Interviewer: Which surface does this antibody Fv cover on its target, a putative quinol monooxygenase from Mangrovibacterium?

The target sequence: MINVIATFAVLKEQTDCFLELAEELVNETVKEAGCIEYELIRDQDSRSVFIMVEKWESKEHLDSHSNSDHFRRIIPQISKLVEQEITVRVCNKVF

The starting Fv: VH: EVQLVESGGGLVQPGGSLRLSCAASEISLKFAILRWVRQAPGKGLEWVSDIFVFGTALYADSVKGRFSISRDNSKNTMYLQMSDLRAEDTAVYYCARENVFRANRGNVWGQGTTVTVSS VL: DIQMTQSPASLSASVGDRVTISCQASQDVGSILNWYQHKPGRAPKLLIFDTTRLRTGVPSRFSGSGSGTHFTLTISSLQPEDIATYYCLQLKDKIRTFGGGTKVEIK

Folding the sequences together gives this model.
Amino acid sequence: MINVIATFAVLKEQTDCFLELAEELVNETVKEAGCIEYELIRDQDSRSVFIMVEKWESKEHLDSHSNSDHFRRIIPQISKLVEQEITVRVCNKVF
Amino acid sequence: EVQLVESGGGLVQPGGSLRLSCAASEISLKFAILRWVRQAPGKGLEWVSDIFVFGTALYADSVKGRFSISRDNSKNTMYLQMSDLRAEDTAVYYCARENVFRANRGNVWGQGTTVTVSS
Amino acid sequence: DIQMTQSPASLSASVGDRVTISCQASQDVGSILNWYQHKPGRAPKLLIFDTTRLRTGVPSRFSGSGSGTHFTLTISSLQPEDIATYYCLQLKDKIRTFGGGTKVEIK
């Protein structure tokens, strides 16, 4: 089981556009084999910061996700809406 | 400047083995799909293998079972282990990088290393 | 296996001409198709990704279109520095297939 945290520092003027793209990404991603969780959450203090909280059954499922049509179509569009690089942390559960 | 540098090419007899390396400088190979592409003399580009971010490997049918792709993110290097080499494997071998989050800017190719398989 | 048929195999055109290169897939590959430029003695270079998306730094005279099984690369006004061989690459699912290439020369 693989935990992933992806952080998006979205340009303030672009948050509505980001949310539309992110919703489509979530809707398609939850249909994928091996997707256990895929939820977008918003920072309470920094309202233009969003975090994708993900859980995947395996590294192979995560590789399949990054090769999916919806990922390859949507992520490049999201990357134009952020003020800095998308940060991704791939984690194992400790406790 | 951002560069990928292939090494390990050379002359080898049929049935022999070589290991190619692709080392990156000034970019991280983390979060990248890595690719080997070859060009035989007088021919076009041919896809050889991809390795995904977390190690899923894909191979062209022509090399499946003989070639093994791997990555070592701590050394910022990708490898292609070639075994049971044949005359038709003679080519310039290029490595390439595709960043999964920045397809617009993340595509970089090396200059190639030459593999010659002959008796 | 997915076959990619690229046409023409070579062409010769004048500076300023509109040049069109096509790729035909043996089955539907959606929109996951890239175009590369390969000049003698140089590494291949990505021009267009995901059928229509121009890579940063590539001149706007290059454009791509198509979907499914038929794709085109267009150079709206051919320049001397565009002498190269051009390749399409499909990336659907677990197979990657290059077209056979199109060698572009100036008359």
């Amino acid at each position: 089981m693989i935990n992933v945290i992806a952080t998006f520092a979205v340009l303030k003027e672009q948050t509505d556009c980001f949310l539309e793209l992110a919703e489509e990404l979530v809707n398609e991603t939850v249909k994928e084999a091996g997707c256990i969780e895929y939820e977008l959450i918003r920072d309470q203090d920094s309202r233009s910061v969003f975090i994708m909280v993900e859980k995947w059954e395996s590294k192979e499922h995560l590789d399949s996700h990054s090769n999916s049509d919806h990922f390859r179509r949507i992520i490049p569009q999201i990357s134009k809406l952020v003020e800095q690089e998308i940060t991704v942390r791939v984690c194992n559960k400790v406790f | 400047e951002v560069q990928l540098v292939e090494s390990g090419g050379g002359l080898v007899q049929p049935g022999g083995s070589l290991r190619l390396s692709c080392a990156a400088s000034e970019i991280s190979l983390k979060f990248a799909i890595l690719r080997w592409v070859r060009q035989a003399p007088g021919k076009g580009l041919e896809w050889v293998s991809d390795i995904f971010v977390f190690g899923t490997a894909l191979y062209a049918d022509s090399v499946k079972g003989r070639f093994s792709i791997s990555r070592d993110n701590s050394k910022n290097t990708m490898y292609l282990q070639m075994s049971d080499l044949r005359a038709e494997d003679t080519a310039v071998y290029y490595c390439a990088r595709e960043n999964v989050f920045r397809a617009n800017r993340g595509n970089v190719w090396g200059q190639g290393t030459t593999v010659t398989v002959s008796s | 296996d997915i076959q990619m048929t690229q046409s023409p195999a070579s062409l010769s055109a004048s500076v300023g001409d509109r040049v069109t290169i096509s790729c035909q897939a043996s089955q539907d590959v959606g929109s996951i198709l890239n175009w590369y430029q390969h000049k003698p003695g140089r590494a291949p270079k990505l021009l267009i990704f995901d059928t229509t998306r121009l890579r940063t730094g590539v001149p706007s005279r290059f454009s791509g279109s198509g979907s499914g099984t038929h794709f085109t690369l267009t150079i709206s006004s051919l320049q001397p520095e565009d002498i190269a061989t051009y390749y399409c690459l499909q990336l659907k699912d677990k197979i990657r297939t290059f077209g056979g290439g199109t060698k572009v020369e100036i008359k």

Designer: A mostly helical patch running from K59 to K80, plus loop residues E85 and I86 and strand residues V88 and V90. Every structure and binding effect here is computed, not measured. H: and L: mark the antibody's heavy and light chains, each numbered sequentially, and unprefixed residues are the target's.

Interviewer: Is L:L91Y, in CDR-L3, neutral for binding?

Designer: Yes, it is predicted to be neutral. Leucine only grazes N67 and R72. Tyrosine packs against R72 and hydrogen-bonds to it, but the salt bridge from H:E98 to R72 disappears, so the changes may cancel. Leucine stays.

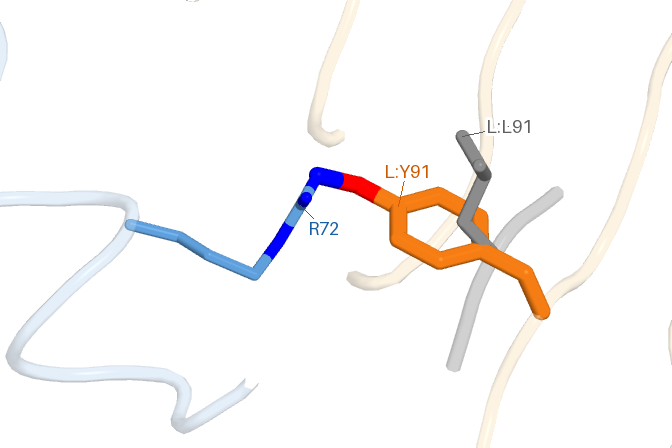
L:L91Y beside R72, with the old side chain gray, the new one orange and the target's residues blue. In every panel, a dashed line is a polar contact in that particular model; the text goes by what most predictions agree on, which may be fewer bonds.

Interviewer: Briefly, L:R96K and binding?

Designer: No predicted effect. This CDR-L3 arginine hydrogen-bonds to N67, while the shorter lysine keeps the charge but makes no lasting contact. That bond seems dispensable, and the parent sequence is unchanged.

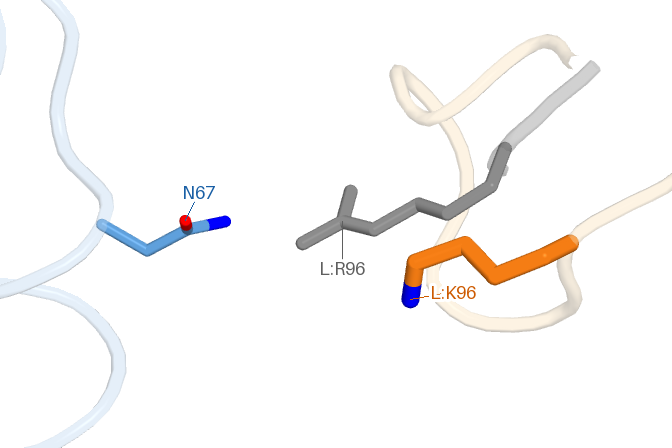
L:R96K with the target's N67.

Interviewer: Does L:R53S, in CDR-L2, strengthen binding?

Designer: Yes, the modelled binding strengthens. Arginine brushes R73 and Q77, whereas serine just reaches K80. Elsewhere, L:F49 gains packing on P76, L:K92 forms a salt bridge with D69, and H:F101 trades I75 for I86. Removing a positive charge near R73 and K80 plausibly lets the light chain settle better. This becomes the parent sequence.

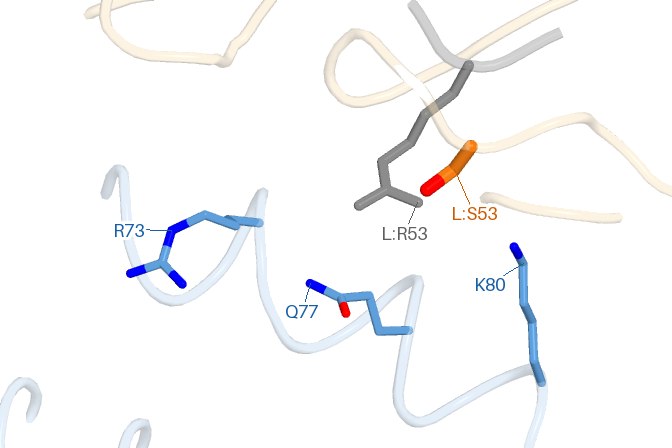
L:R53S with R73, Q77 and K80.

Interviewer: What's the likely effect of H:F31Y, in CDR-H1?

Designer: Likely no real change. The ring moves its packing from V88 to V90, exchanging one hydrophobic partner for another. Phenylalanine stays.

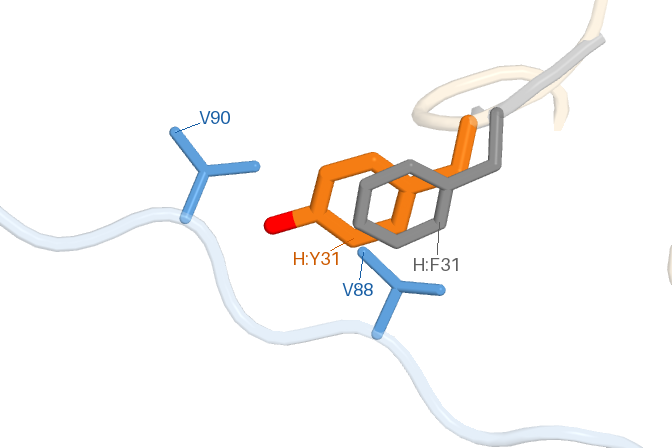
H:F31Y with V88 and V90.

Interviewer: Is L:R96W a neutral change?

Designer: No, it is predicted to be detrimental. Tryptophan removes a positive charge near R72 but hardly meets N67. The L:K92 salt bridge to D69 and the L:D93 backbone hydrogen bond to N67 both go. Since lysine is tolerated without bonding to N67, I suspect the bulky ring unsettles the loop. Arginine stays.

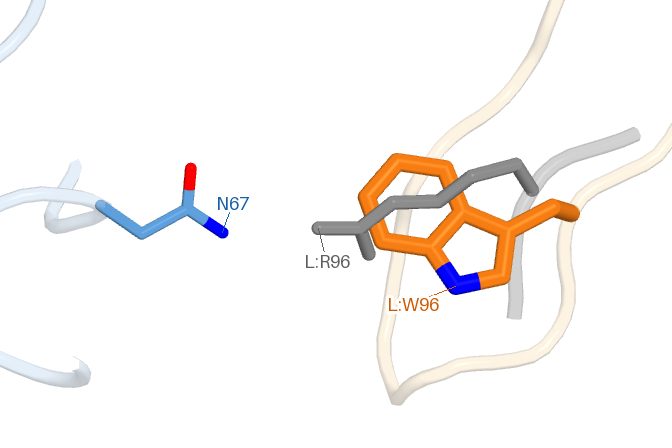
L:R96W near N67, with the old binder laid onto the new pose.

Interviewer: And H:V100R, in CDR-H3?

Designer: It greatly impairs predicted binding and is dropped. Valine packs against F71. With arginine, the binder has no reliable placement, so there are no contacts to interpret. A long, charged side chain may fit poorly at a hydrophobic spot beside R72.

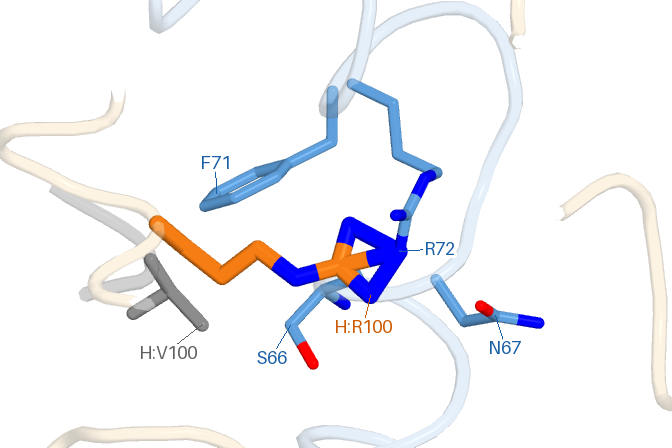
H:V100R with S66, N67, F71 and R72.

Interviewer: Does H:R102Y, in the same loop, strengthen binding?

Designer: No, computed binding stays about the same. Arginine packs on E85 and forms a salt bridge with it. Tyrosine packs on S79, E85 and I86 and hydrogen-bonds to the I86 backbone, while H:F101 regains I75. Those contacts apparently make up for the lost charge pair, but the substitution isn't kept.

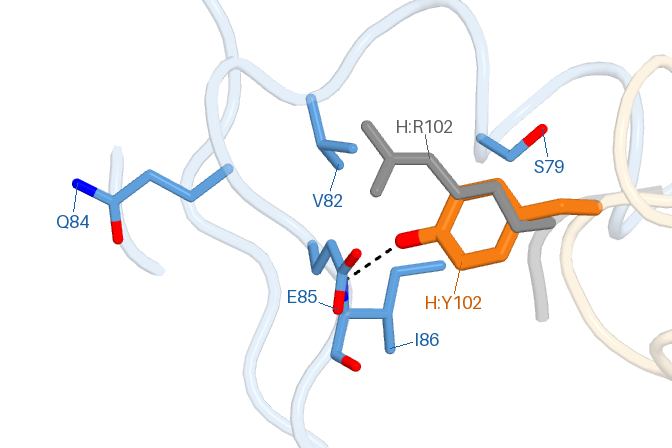
H:R102Y with S79, V82, Q84, E85 and I86.

Interviewer: What should we expect from H:V53P, in CDR-H2?

Designer: Likely a gain in binding. Valine makes a backbone hydrogen bond to D63, whereas proline, which has no amide hydrogen, makes only slight contact. However, H:F31 adds packing on V90 and H:F52 on S66. Proline may hold the loop in a shape that suits its neighbors. It joins the parent sequence.

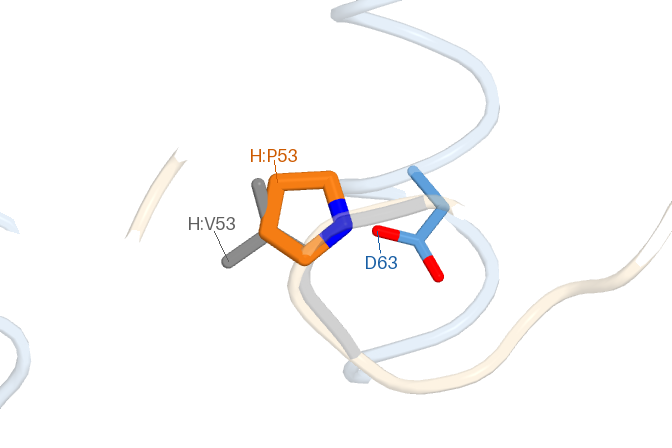
H:V53P next to D63.

Interviewer: Is H:V100K neutral?

Designer: No, it is predicted to be highly detrimental. Lysine keeps valine's packing on F71 and extends to R72, I75 and P76, but brings its positive charge close to R72. Together with the arginine result, this suggests that extra packing cannot pay for a long cationic side chain here. Valine stays.

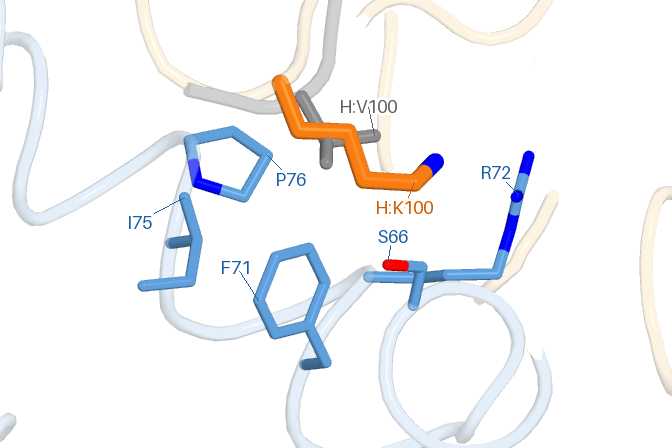
H:V100K with S66, F71, R72, I75 and P76.

Interviewer: In brief, what does H:G55N do?

Designer: It has no effect on modelled binding. Both residues hydrogen-bond to D63 through the CDR-H2 backbone, so the added side chain seems to contribute little. Glycine stays.

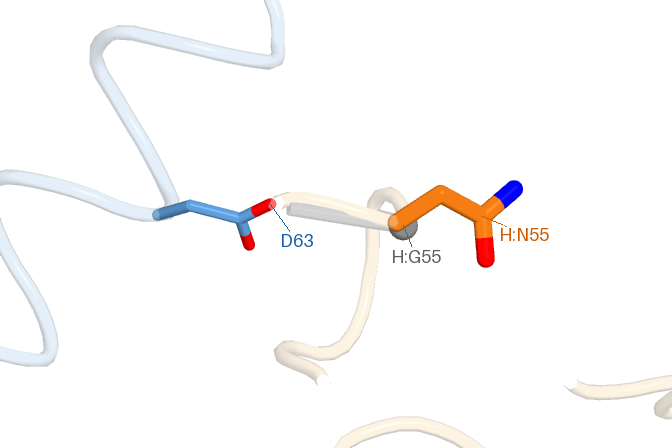
H:G55N next to D63.

Interviewer: Does the pair H:P53N/L:D93E strengthen binding?

Designer: No, predicted binding weakens. Asparagine, like proline, scarcely contacts D63. Glutamate loses aspartate's backbone hydrogen bond to N67, although H:V100 gains I75 and P76. The cost could lie in the lost bond or in a more flexible CDR-H2, and this trial cannot separate them. Neither is kept.

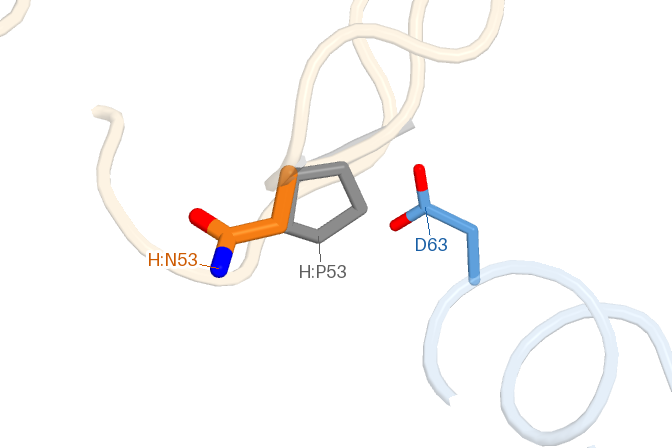
H:P53N, one of the two substitutions, next to D63.

Interviewer: What's the likely effect of H:E98D/H:R102Q, both in CDR-H3?

Designer: Likely a gain. The shorter aspartate keeps the salt bridge with R72, and glutamine replaces arginine's packing and salt bridge at E85 with a hydrogen bond. H:V100 adds packing on R72, I75 and P76, and H:R35 and L:R96 no longer sit close to R72, though H:F52 loses S66. Snugger packing and less repulsion may explain it, but neither substitution can be credited alone. Both enter the parent sequence.

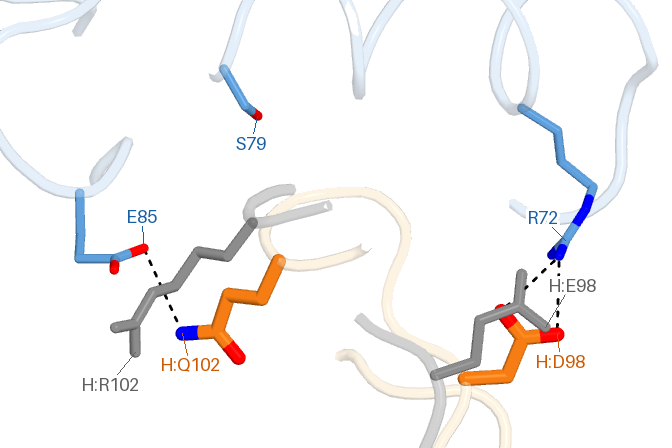
H:E98D/H:R102Q with R72, S79 and E85.

Interviewer: Is H:F52L/L:D93S neutral for binding?

Designer: No, the predicted loss is large. Leucine still packs on D63 and N67, but serine gives up the backbone hydrogen bond to N67. H:D98 loses its salt bridge, H:V100 loses R72 and I75, and L:R96 is near R72 again. A new backbone bond from L:L91 to R72 apparently doesn't compensate. Either substitution could be responsible, and both are dropped.

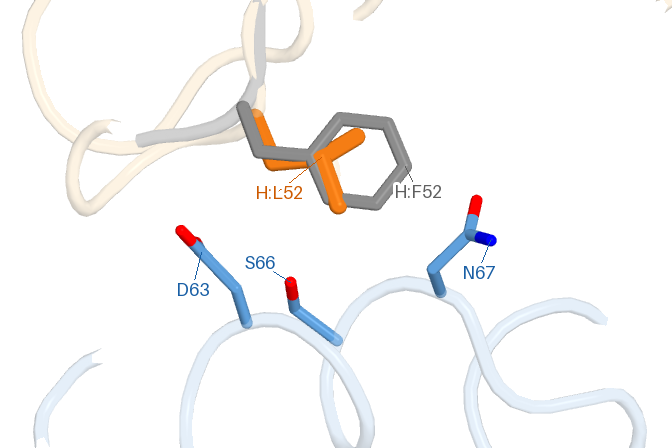
H:F52L, one of the two substitutions, with D63, S66 and N67.

Interviewer: Briefly, L:I32Y in CDR-L1?

Designer: It severely impairs computed binding. Tyrosine keeps isoleucine's packing on D69 and R72 and adds a hydrogen bond to D69. Yet the same rearrangement appears: H:D98 loses R72, H:V100 loses R72 and I75, and L:R96 approaches R72. The larger ring may disturb how that arginine sits between the chains. Isoleucine stays.

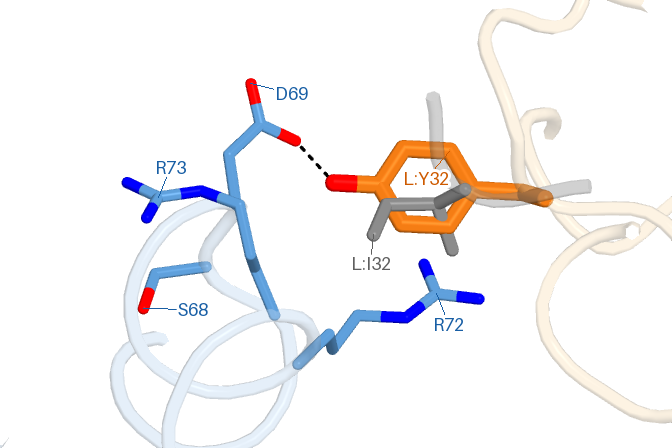
L:I32Y with S68, D69, R72 and R73.

Interviewer: Does H:F31Y strengthen binding in the current parent sequence?

Designer: No, predicted binding gets weaker. Phenylalanine now packs on both V88 and V90, and tyrosine keeps only V90. H:F101 also loses a backbone hydrogen bond to S79, and H:A103 its packing on P76. What was an even exchange earlier now seems to be a net loss, so phenylalanine stays.

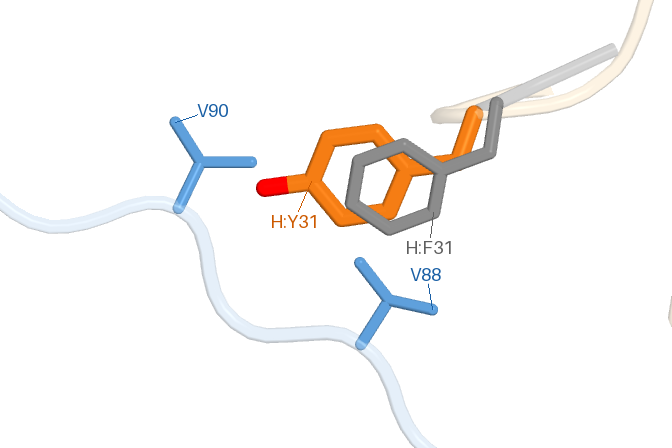
H:F31Y in the later parent sequence, with V88 and V90.

Interviewer: Which design comes out best overall?

Designer: The one carrying H:V53P/H:E98D/H:R102Q/L:R53S. It is predicted to bind far better than the start, with a confidently modelled interface.

Its sequence: VH: EVQLVESGGGLVQPGGSLRLSCAASEISLKFAILRWVRQAPGKGLEWVSDIFPFGTALYADSVKGRFSISRDNSKNTMYLQMSDLRAEDTAVYYCARDNVFQANRGNVWGQGTTVTVSS VL: DIQMTQSPASLSASVGDRVTISCQASQDVGSILNWYQHKPGRAPKLLIFDTTSLRTGVPSRFSGSGSGTHFTLTISSLQPEDIATYYCLQLKDKIRTFGGGTKVEIK

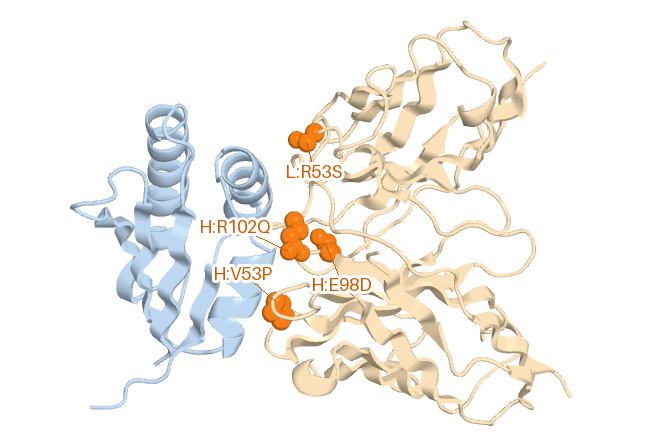
The final complex, with the target pale blue, the binder pale orange and the side chains that differ from the start as orange spheres.

Interviewer: So what does this target want from a binder?

Designer: The predictions favor hydrophobic side chains across the helices and strand: H:F31 on V88 and V90, H:F54 on K59, L62 and V90, H:F101 on F71, I75, I86 and V88, and a compact H:V100 against F71, R72, I75 and P76. D63 takes backbone hydrogen bonds from H:F54, H:G55 and H:T56, with H:F52 packed alongside and proline favored at H:53. R72 suits an acidic partner at H:98 and a modest aliphatic one at L:32. Aspartate is best kept at L:93, facing N67, while H:102 needs no positive charge to engage E85.

They disfavor long, positive side chains at H:100, arginine at L:53, bulky rings at L:32 and L:96, and tyrosine at H:31 once phenylalanine reaches both valines. An added contact is a poor guide if the surrounding contacts suffer for it.